The target is a ParB/Sulfiredoxin domain-containing protein from Desulfatirhabdium butyrativorans.

Target sequence: MSVFDYFIPTERSRILPLSRIQPREAVDPVRLERALEKMALAKSGILPKRRPIQVSCNPSGNYRVIDGNTTYYALVQLGEDAGVVEVVGE

Starting nanobody, numbered sequentially along the chain: QVQLQESGGGLVQPGGSLRLSCTASESMYNLVLVGWYRQISGKERELVARISYSATFIDYSDSVKGRFTITRDNTKNTVYLQMNSLKRGDTAVYYCNALDISGVPPEEIWGQGTQVTVSS

Structure prediction before any mutation:
């Protein structure tokens, strides 16, 4: 399953479409490039997989990134459809 | 917004080579991952190759590995796709693609495309 290629889920993990997740802020291009490299290494089993992205649910029923903003950008750059998240405050 | 322009497409015989260029209208600093996609007639666009700003991340589709090479020259705001050992199945419109991360949310950018035709 491609979404679990990058992430190690937790008991509270959910899979959400990236189209339902909004980034919190702009990302540093240098940090994003480093994250892309680390995610490729995690997918290949060389590095540990990433922790779930932390999001909060807004009133519209969409989600906003709380922690893991660079990972979000990396998933979008890679053309992934979904991410592994934990919804904060549920 | 940054604009992308492809060039270098054309007609070539099987086994031949072409080099595609994708030039950005300004700095590619905020275009961390720039890539080539292709659309074979009657199919959806598919990834061909993509390369990060410092070339520390490079990704190829299985169908082109060993035949195509992607490179990037940030001083010329240009990404190149060297296509060797071309096959008739490589015939497609090739598009340059990037995600501009200078704003929130990020914005996807596509070039206009360049036709590659592999035919005898």
């Amino acid at each position: 399953m491609s979404v679990f290629d990058y992430f190690i889920p937790t008991e509270r993990s959910r899979i959400l479409p990236l189209s339902r997740i909004q980034p919190r802020e702009a990302v540093d291009p240098v940090r994003l490039e480093r994250a892309l490299e680390k995610m490729a290494l995690a997918k290949s089993g060389i590095l540990p997989k990433r922790r779930p992205i932390q999001v909060s649910c807004n009133p519209s029923g969409n989600y906003r990134v709380i922690d893991g903003n660079t990972t979000y950008y990396a998933l979008v750059q890679l053309g992934e459809d979904a991410g592994v998240v934990e919804v904060v405050g549920e | 917004q940054v604009q992308l322009q492809e060039s270098g497409g054309g007609l070539v015989q099987p086994g031949g080579s072409l080099r595609l260029s994708c030039t950005a209208s300004e700095s590619m600093y905020n275009l961390v991952l720039v890539g080539w996609y292709r659309q074979i007639s009657g199919k959806e666009r598919e990834l061909v190759a993509r390369i990060s700003y410092s070339a520390t991340f490079i990704d190829y589709s299985d169908s082109v590995k060993g035949r195509f090479t992607i490179t990037r020259d940030n001083t010329k705001n240009t990404v190149y796709l060297q296509m060797n050992s071309l096959k008739r199945g490589d015939t497609a419109v090739y598009y340059c693609n990037a995600l501009d991360i200078s704003g929130v949310p990020p914005e996807e950018i596509w070039g206009q495309g360049t036709q590659v035709t592999v035919s005898s």

Every structure and every change in binding here is computed, not measured.

## Variant 1: Y29F and S52T

We begin with the binder's Tyr29, in CDR1, which rests on target Pro29, and Ser52, in CDR2, which hydrogen-bonds to target Glu33. The model suggests that Y29F with S52T leaves affinity higher than before, so this becomes our reference, the design we build on and compare against.

Phe29 now also reaches target Val30. Thr52 keeps the hydrogen bond and meets target Leu36, which binder Phe57 lets go, while the backbones of binder Ala55 and Thr56 gain bonds to Glu33. Threonine's extra methyl may settle the loop, but we cannot credit either substitution alone.

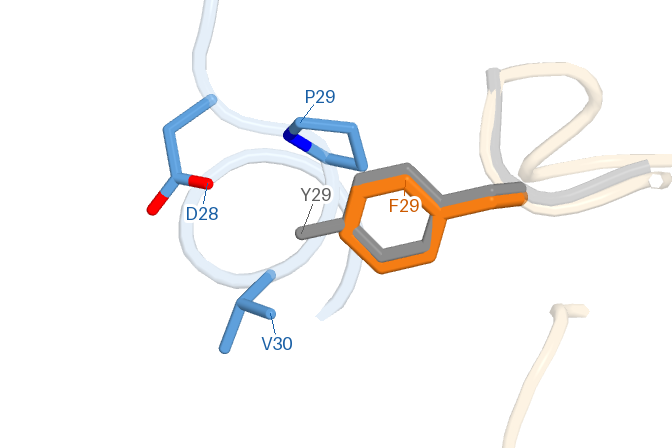
Y29F beside target Asp28, Pro29 and Val30, with the old side chain gray, the new one orange and the target blue. Throughout, dashed lines are the polar contacts of just the one model drawn; a bond that most other predictions lack is treated as absent in the text.

## Variant 2: T52H and F57Y

Thr52 sits against target Glu33 and Leu36, and Phe57 against target Ala40 and Leu78. Under T52H and F57Y, predicted affinity goes down sharply. The model finds no reliable way to dock this binder. Histidine may crowd Glu33, or tyrosine's hydroxyl may suit the nonpolar patch poorly.

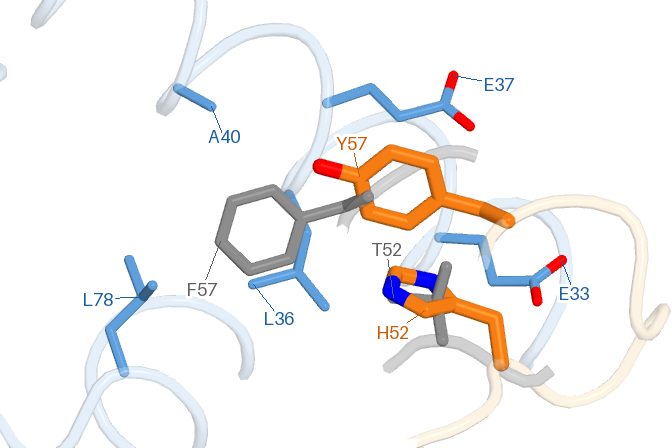
T52H and F57Y with target Glu33, Leu36, Ala40 and Leu78.

## Variant 3: L33S and R50W

The binder's Leu33 lies against target Leu36 and Gln77, while Arg50 touches target Leu78 and hydrogen-bonds to its backbone. Under L33S and R50W, modelled binding is far worse. No convincing complex forms, plausibly because serine gives up hydrophobic contact and rigid tryptophan cannot reproduce arginine's bond.

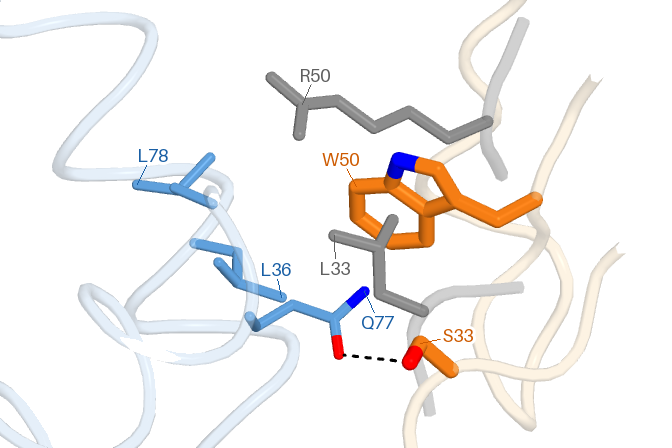
L33S and R50W with target Leu36, Gln77 and Leu78.

## Variant 4: F57H and V104I

Phe57 covers target Ala40 and Leu78, and Val104, in CDR3, meets target Glu25 and Ala26. Following F57H and V104I, the complex is predicted to be less stable. Ile104 keeps valine's partners, but His57 loses Leu78. That makes the smaller, more polar ring the likelier cause.

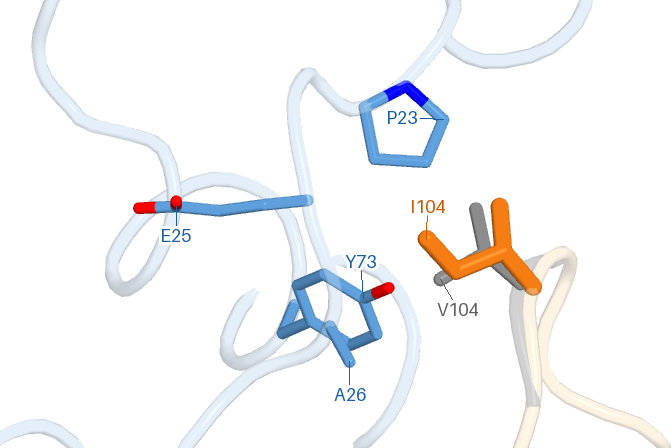
V104I with target Pro23, Glu25, Ala26 and Tyr73.

## Variant 5: R50I and Y53R

Arg50 bonds to the backbone of target Leu78, whereas Tyr53 only grazes target Glu33. By this calculation, R50I with Y53R may render the binder far less potent than the reference. Its placement becomes uncertain. Isoleucine's side chain cannot donate a hydrogen bond, a plausible reason, although Arg53 may contribute.

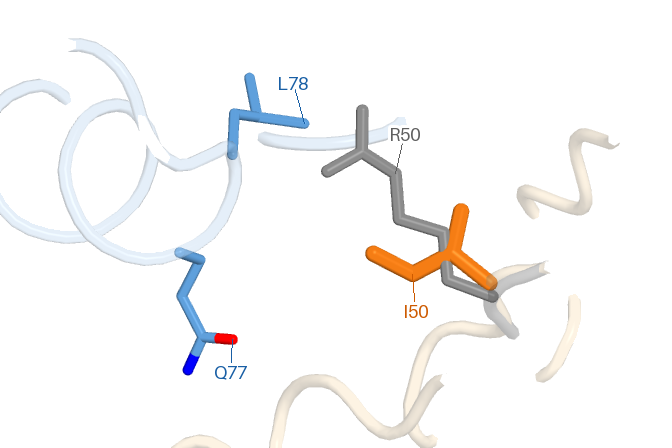
R50I laid onto the reference's pose, near target Gln77 and Leu78.

## Variant 6: F29I and I101L

Phe29 rests on target Pro29 and Val30, and Ile101 nestles among target Val27, Pro29, Leu32 and Tyr73. On this prediction, F29I with I101L would make binding much weaker.

Ile29 hardly reaches Pro29, and Leu101 retains only Val27. Nearby, binder Leu99 loses target Val76, and binder Val104 loses target Glu25. Both new residues are still hydrophobic, so this surface seems to care about shape too.

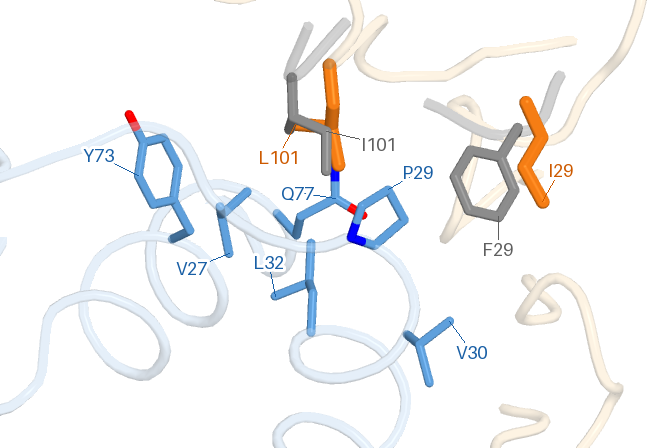
F29I and I101L with target Val27, Pro29, Val30, Leu32 and Tyr73.

## Variant 7: T52R and Y53F

We return to Thr52, bonded to target Glu33, and Tyr53, which brushes it. The model suggests that T52R with Y53F leaves affinity far lower than before, with no dependable structure to inspect. You might expect arginine to pair with glutamate, but it is probably too long for this spot.

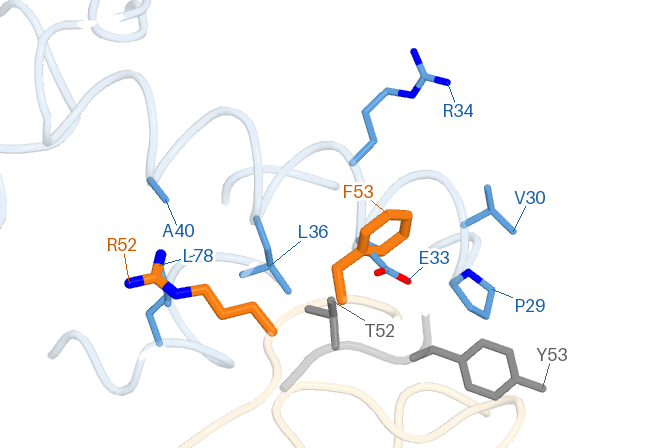
T52R and Y53F laid onto the reference's pose, near target Glu33, Arg34 and Leu36.

## Variant 8: L99V

Leu99, in CDR3, leans on target Val76 and Gln77. Under L99V, predicted affinity goes up, and this becomes the reference.

Val99 keeps both partners and adds a backbone hydrogen bond to Gln77, while binder Leu33 gains contact with target Leu78. The shorter side chain probably lets the binder sit closer to this helix.

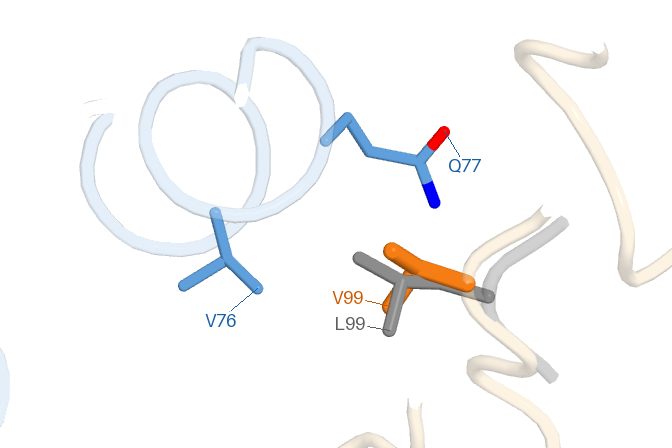
L99V with target Val76 and Gln77.

## Variant 9: P106W

Further along CDR3, Pro106 touches target Tyr73. Under P106W, computed binding is far worse. The model cannot place the binder with confidence, so we have no contacts to explain why.

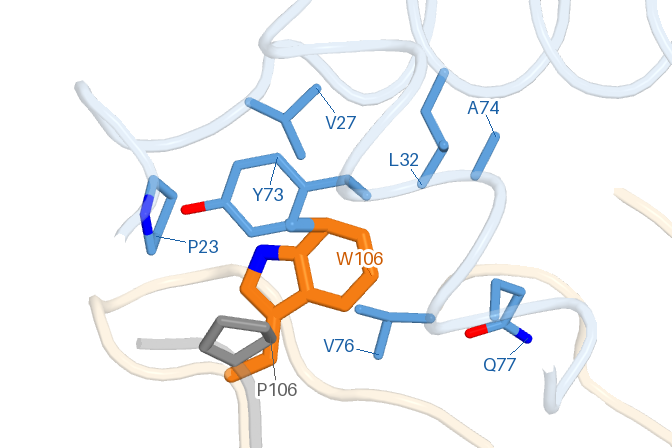
P106W with target Pro23, Tyr73, Val76 and Gln77.

## Variant 10: Y53F

Tyr53 makes only glancing contact with target Glu33. Following Y53F, which removes its hydroxyl, the modelled complex is less stable. Phe53 grazes Glu33 just as tyrosine does, so the contacts do not account for the loss.

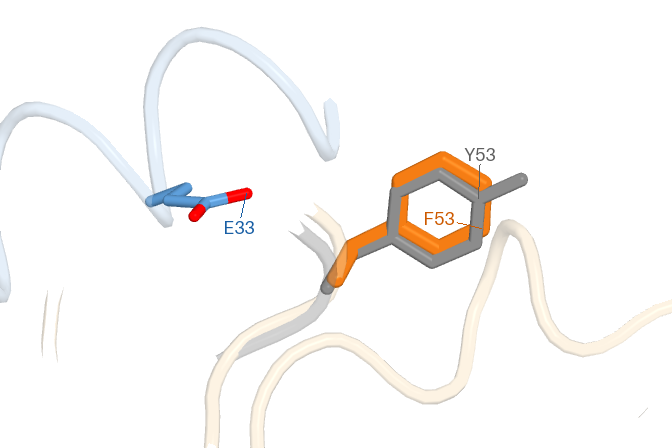
Y53F with target Glu33.

## Variant 11: P106W and E108K

Pro106 again starts against target Tyr73, and Glu108 has no lasting partner on the target. In the model, P106W with E108K renders the binder more potent, and we carry both forward in a new reference.

Trp106 lies against target Tyr73 and Val76 and hydrogen-bonds to target Tyr72. Since P106W alone does so poorly, E108K is what makes the difference between these two variants. Yet Lys108 makes no steady target contact. The charge reversal might alter the loop's shape or the longer-range electrostatics, and we do not know its effect without tryptophan.

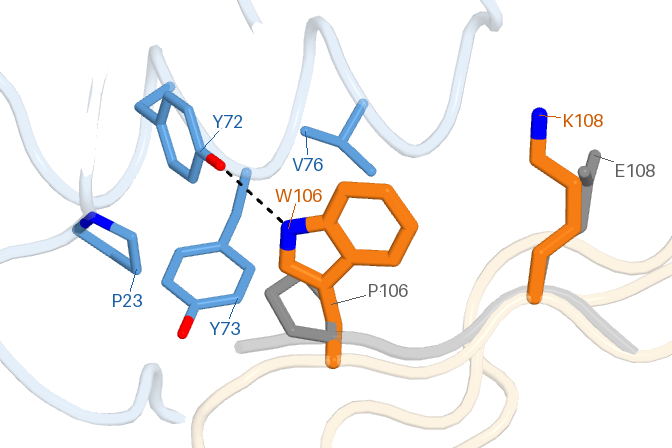
P106W and E108K with target Pro23, Tyr72, Tyr73 and Val76.

## Variant 12: L33N

The binder's Leu33 now touches target Gln77 and Leu78, with a backbone hydrogen bond to Gln77. On this prediction, L33N would make binding much weaker. No clear binding mode emerges. Asparagine is roughly leucine's size but polar, which suggests that hydrophobic character matters here.

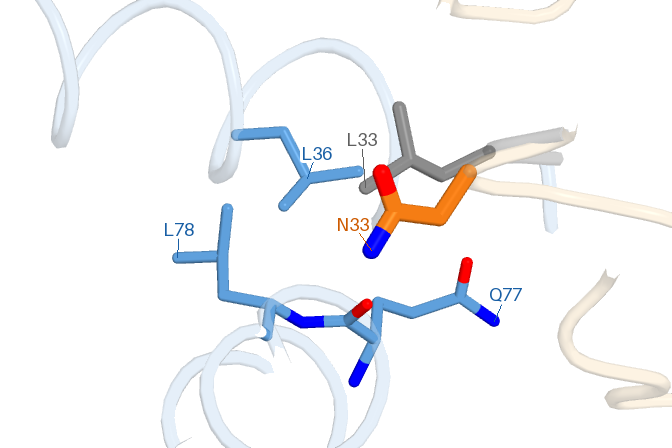
L33N laid onto the reference's pose, near target Leu36, Gln77 and Leu78.

## Variant 13: L33H

That same leucine, against target Gln77 and Leu78, now becomes histidine. The model suggests that L33H leaves affinity far below the reference's, and again the docking is unreliable. A flat, polar ring is probably a poor stand-in for a branched hydrocarbon.

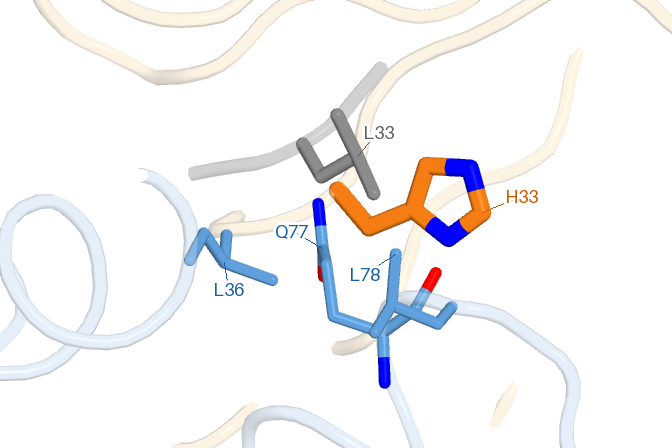
L33H with target Leu36, Gln77 and Leu78.

## Variant 14: L33G and T56I

Here Leu33, on target Gln77 and Leu78, changes along with Thr56, which touches target Glu37 and bonds to target Glu33 through both backbone and side chain. Under L33G and T56I, expected affinity goes down steeply, leaving no trustworthy complex. Glycine removes the packing side chain and isoleucine removes the bonding hydroxyl, so either could be responsible.

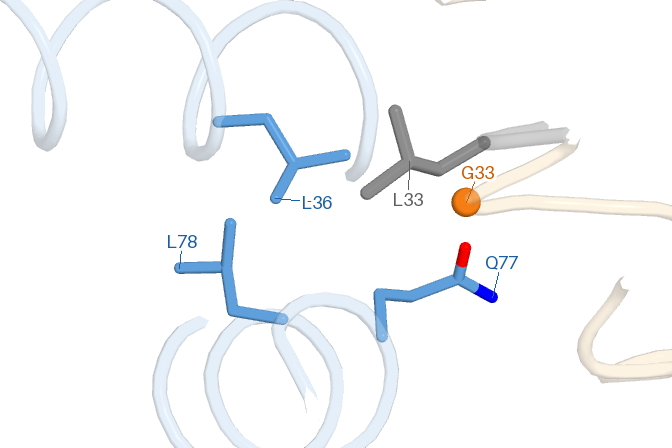
L33G laid onto the reference's pose, near target Leu36, Gln77 and Leu78.

## Variant 15: T52R and Y53R

Thr52 engages target Glu33 and Leu36, with Tyr53 at the fringe of Glu33. Under T52R and Y53R, predicted binding is far worse, and the binder finds no settled position. Adding positive charge near this glutamate apparently cannot replace a compact set of hydrogen bonds.

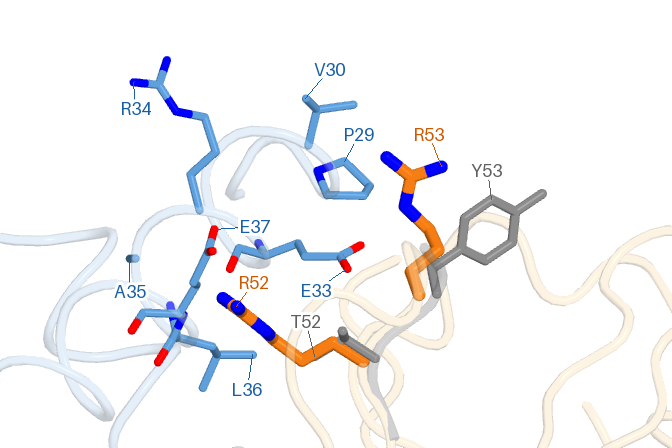
T52R and Y53R laid onto the reference's pose, near target Glu33, Arg34, Leu36 and Glu37.

## Variant 16: T52Y

Now Thr52, bonded to target Glu33 and touching target Leu36, changes alone. Following T52Y, the computed complex is far less stable, and its geometry is uncertain. Tyrosine still offers a hydroxyl, but at the end of a large ring. Crowding is the likely reason, and it also fits the histidine and arginine variants at this position.

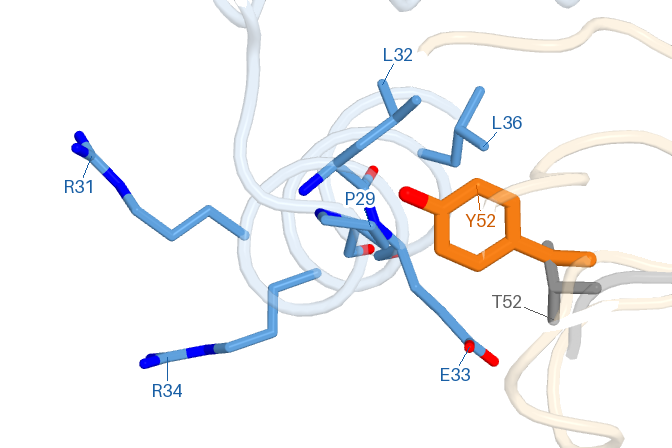
T52Y laid onto the reference's pose, near target Leu32, Glu33 and Leu36.

## What this target wants

The best design is variant 11, which carries Y29F, S52T, L99V, P106W and E108K. It is predicted to bind far better than the starting nanobody, with a confidently modelled interface.

Final sequence: QVQLQESGGGLVQPGGSLRLSCTASESMFNLVLVGWYRQISGKERELVARITYSATFIDYSDSVKGRFTITRDNTKNTVYLQMNSLKRGDTAVYYCNAVDISGVPWEKIWGQGTQVTVSS

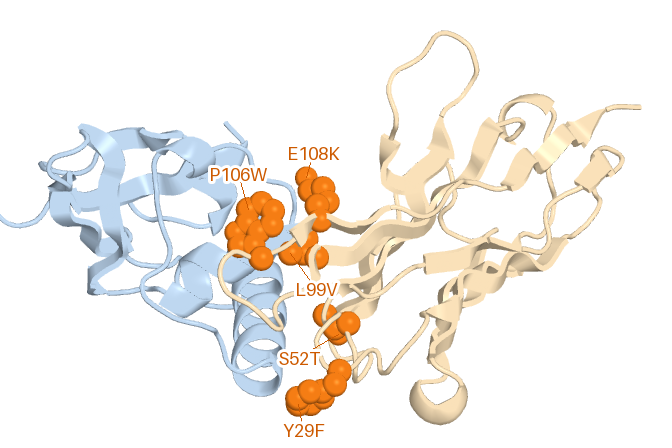
The whole final complex, with the target pale blue, the binder pale orange and the side chains that differ from the start as orange spheres.

Around target Glu33, the predictions favor small hydrogen-bonding residues: threonine at binder positions 52 and 56, supported by the backbone of residues 54 to 56. Along target Val76 to Leu78, they favor the binder's hydrophobic Leu33 and Phe57, a compact Val99, and Arg50 reaching the target's backbone. On the patch around target Pro29, they favor keeping the binder's aromatic Phe29 and branched Ile101, alongside the untested Val32. By target Tyr72 and Tyr73, binder Trp106 is favored only in company with Lys108.

The predictions argue against bulk at binder position 52, polar replacements for Leu33, and removing Tyr53's hydroxyl. Above all, they favor a close fit in shape, so even a swap between similar side chains deserves checking.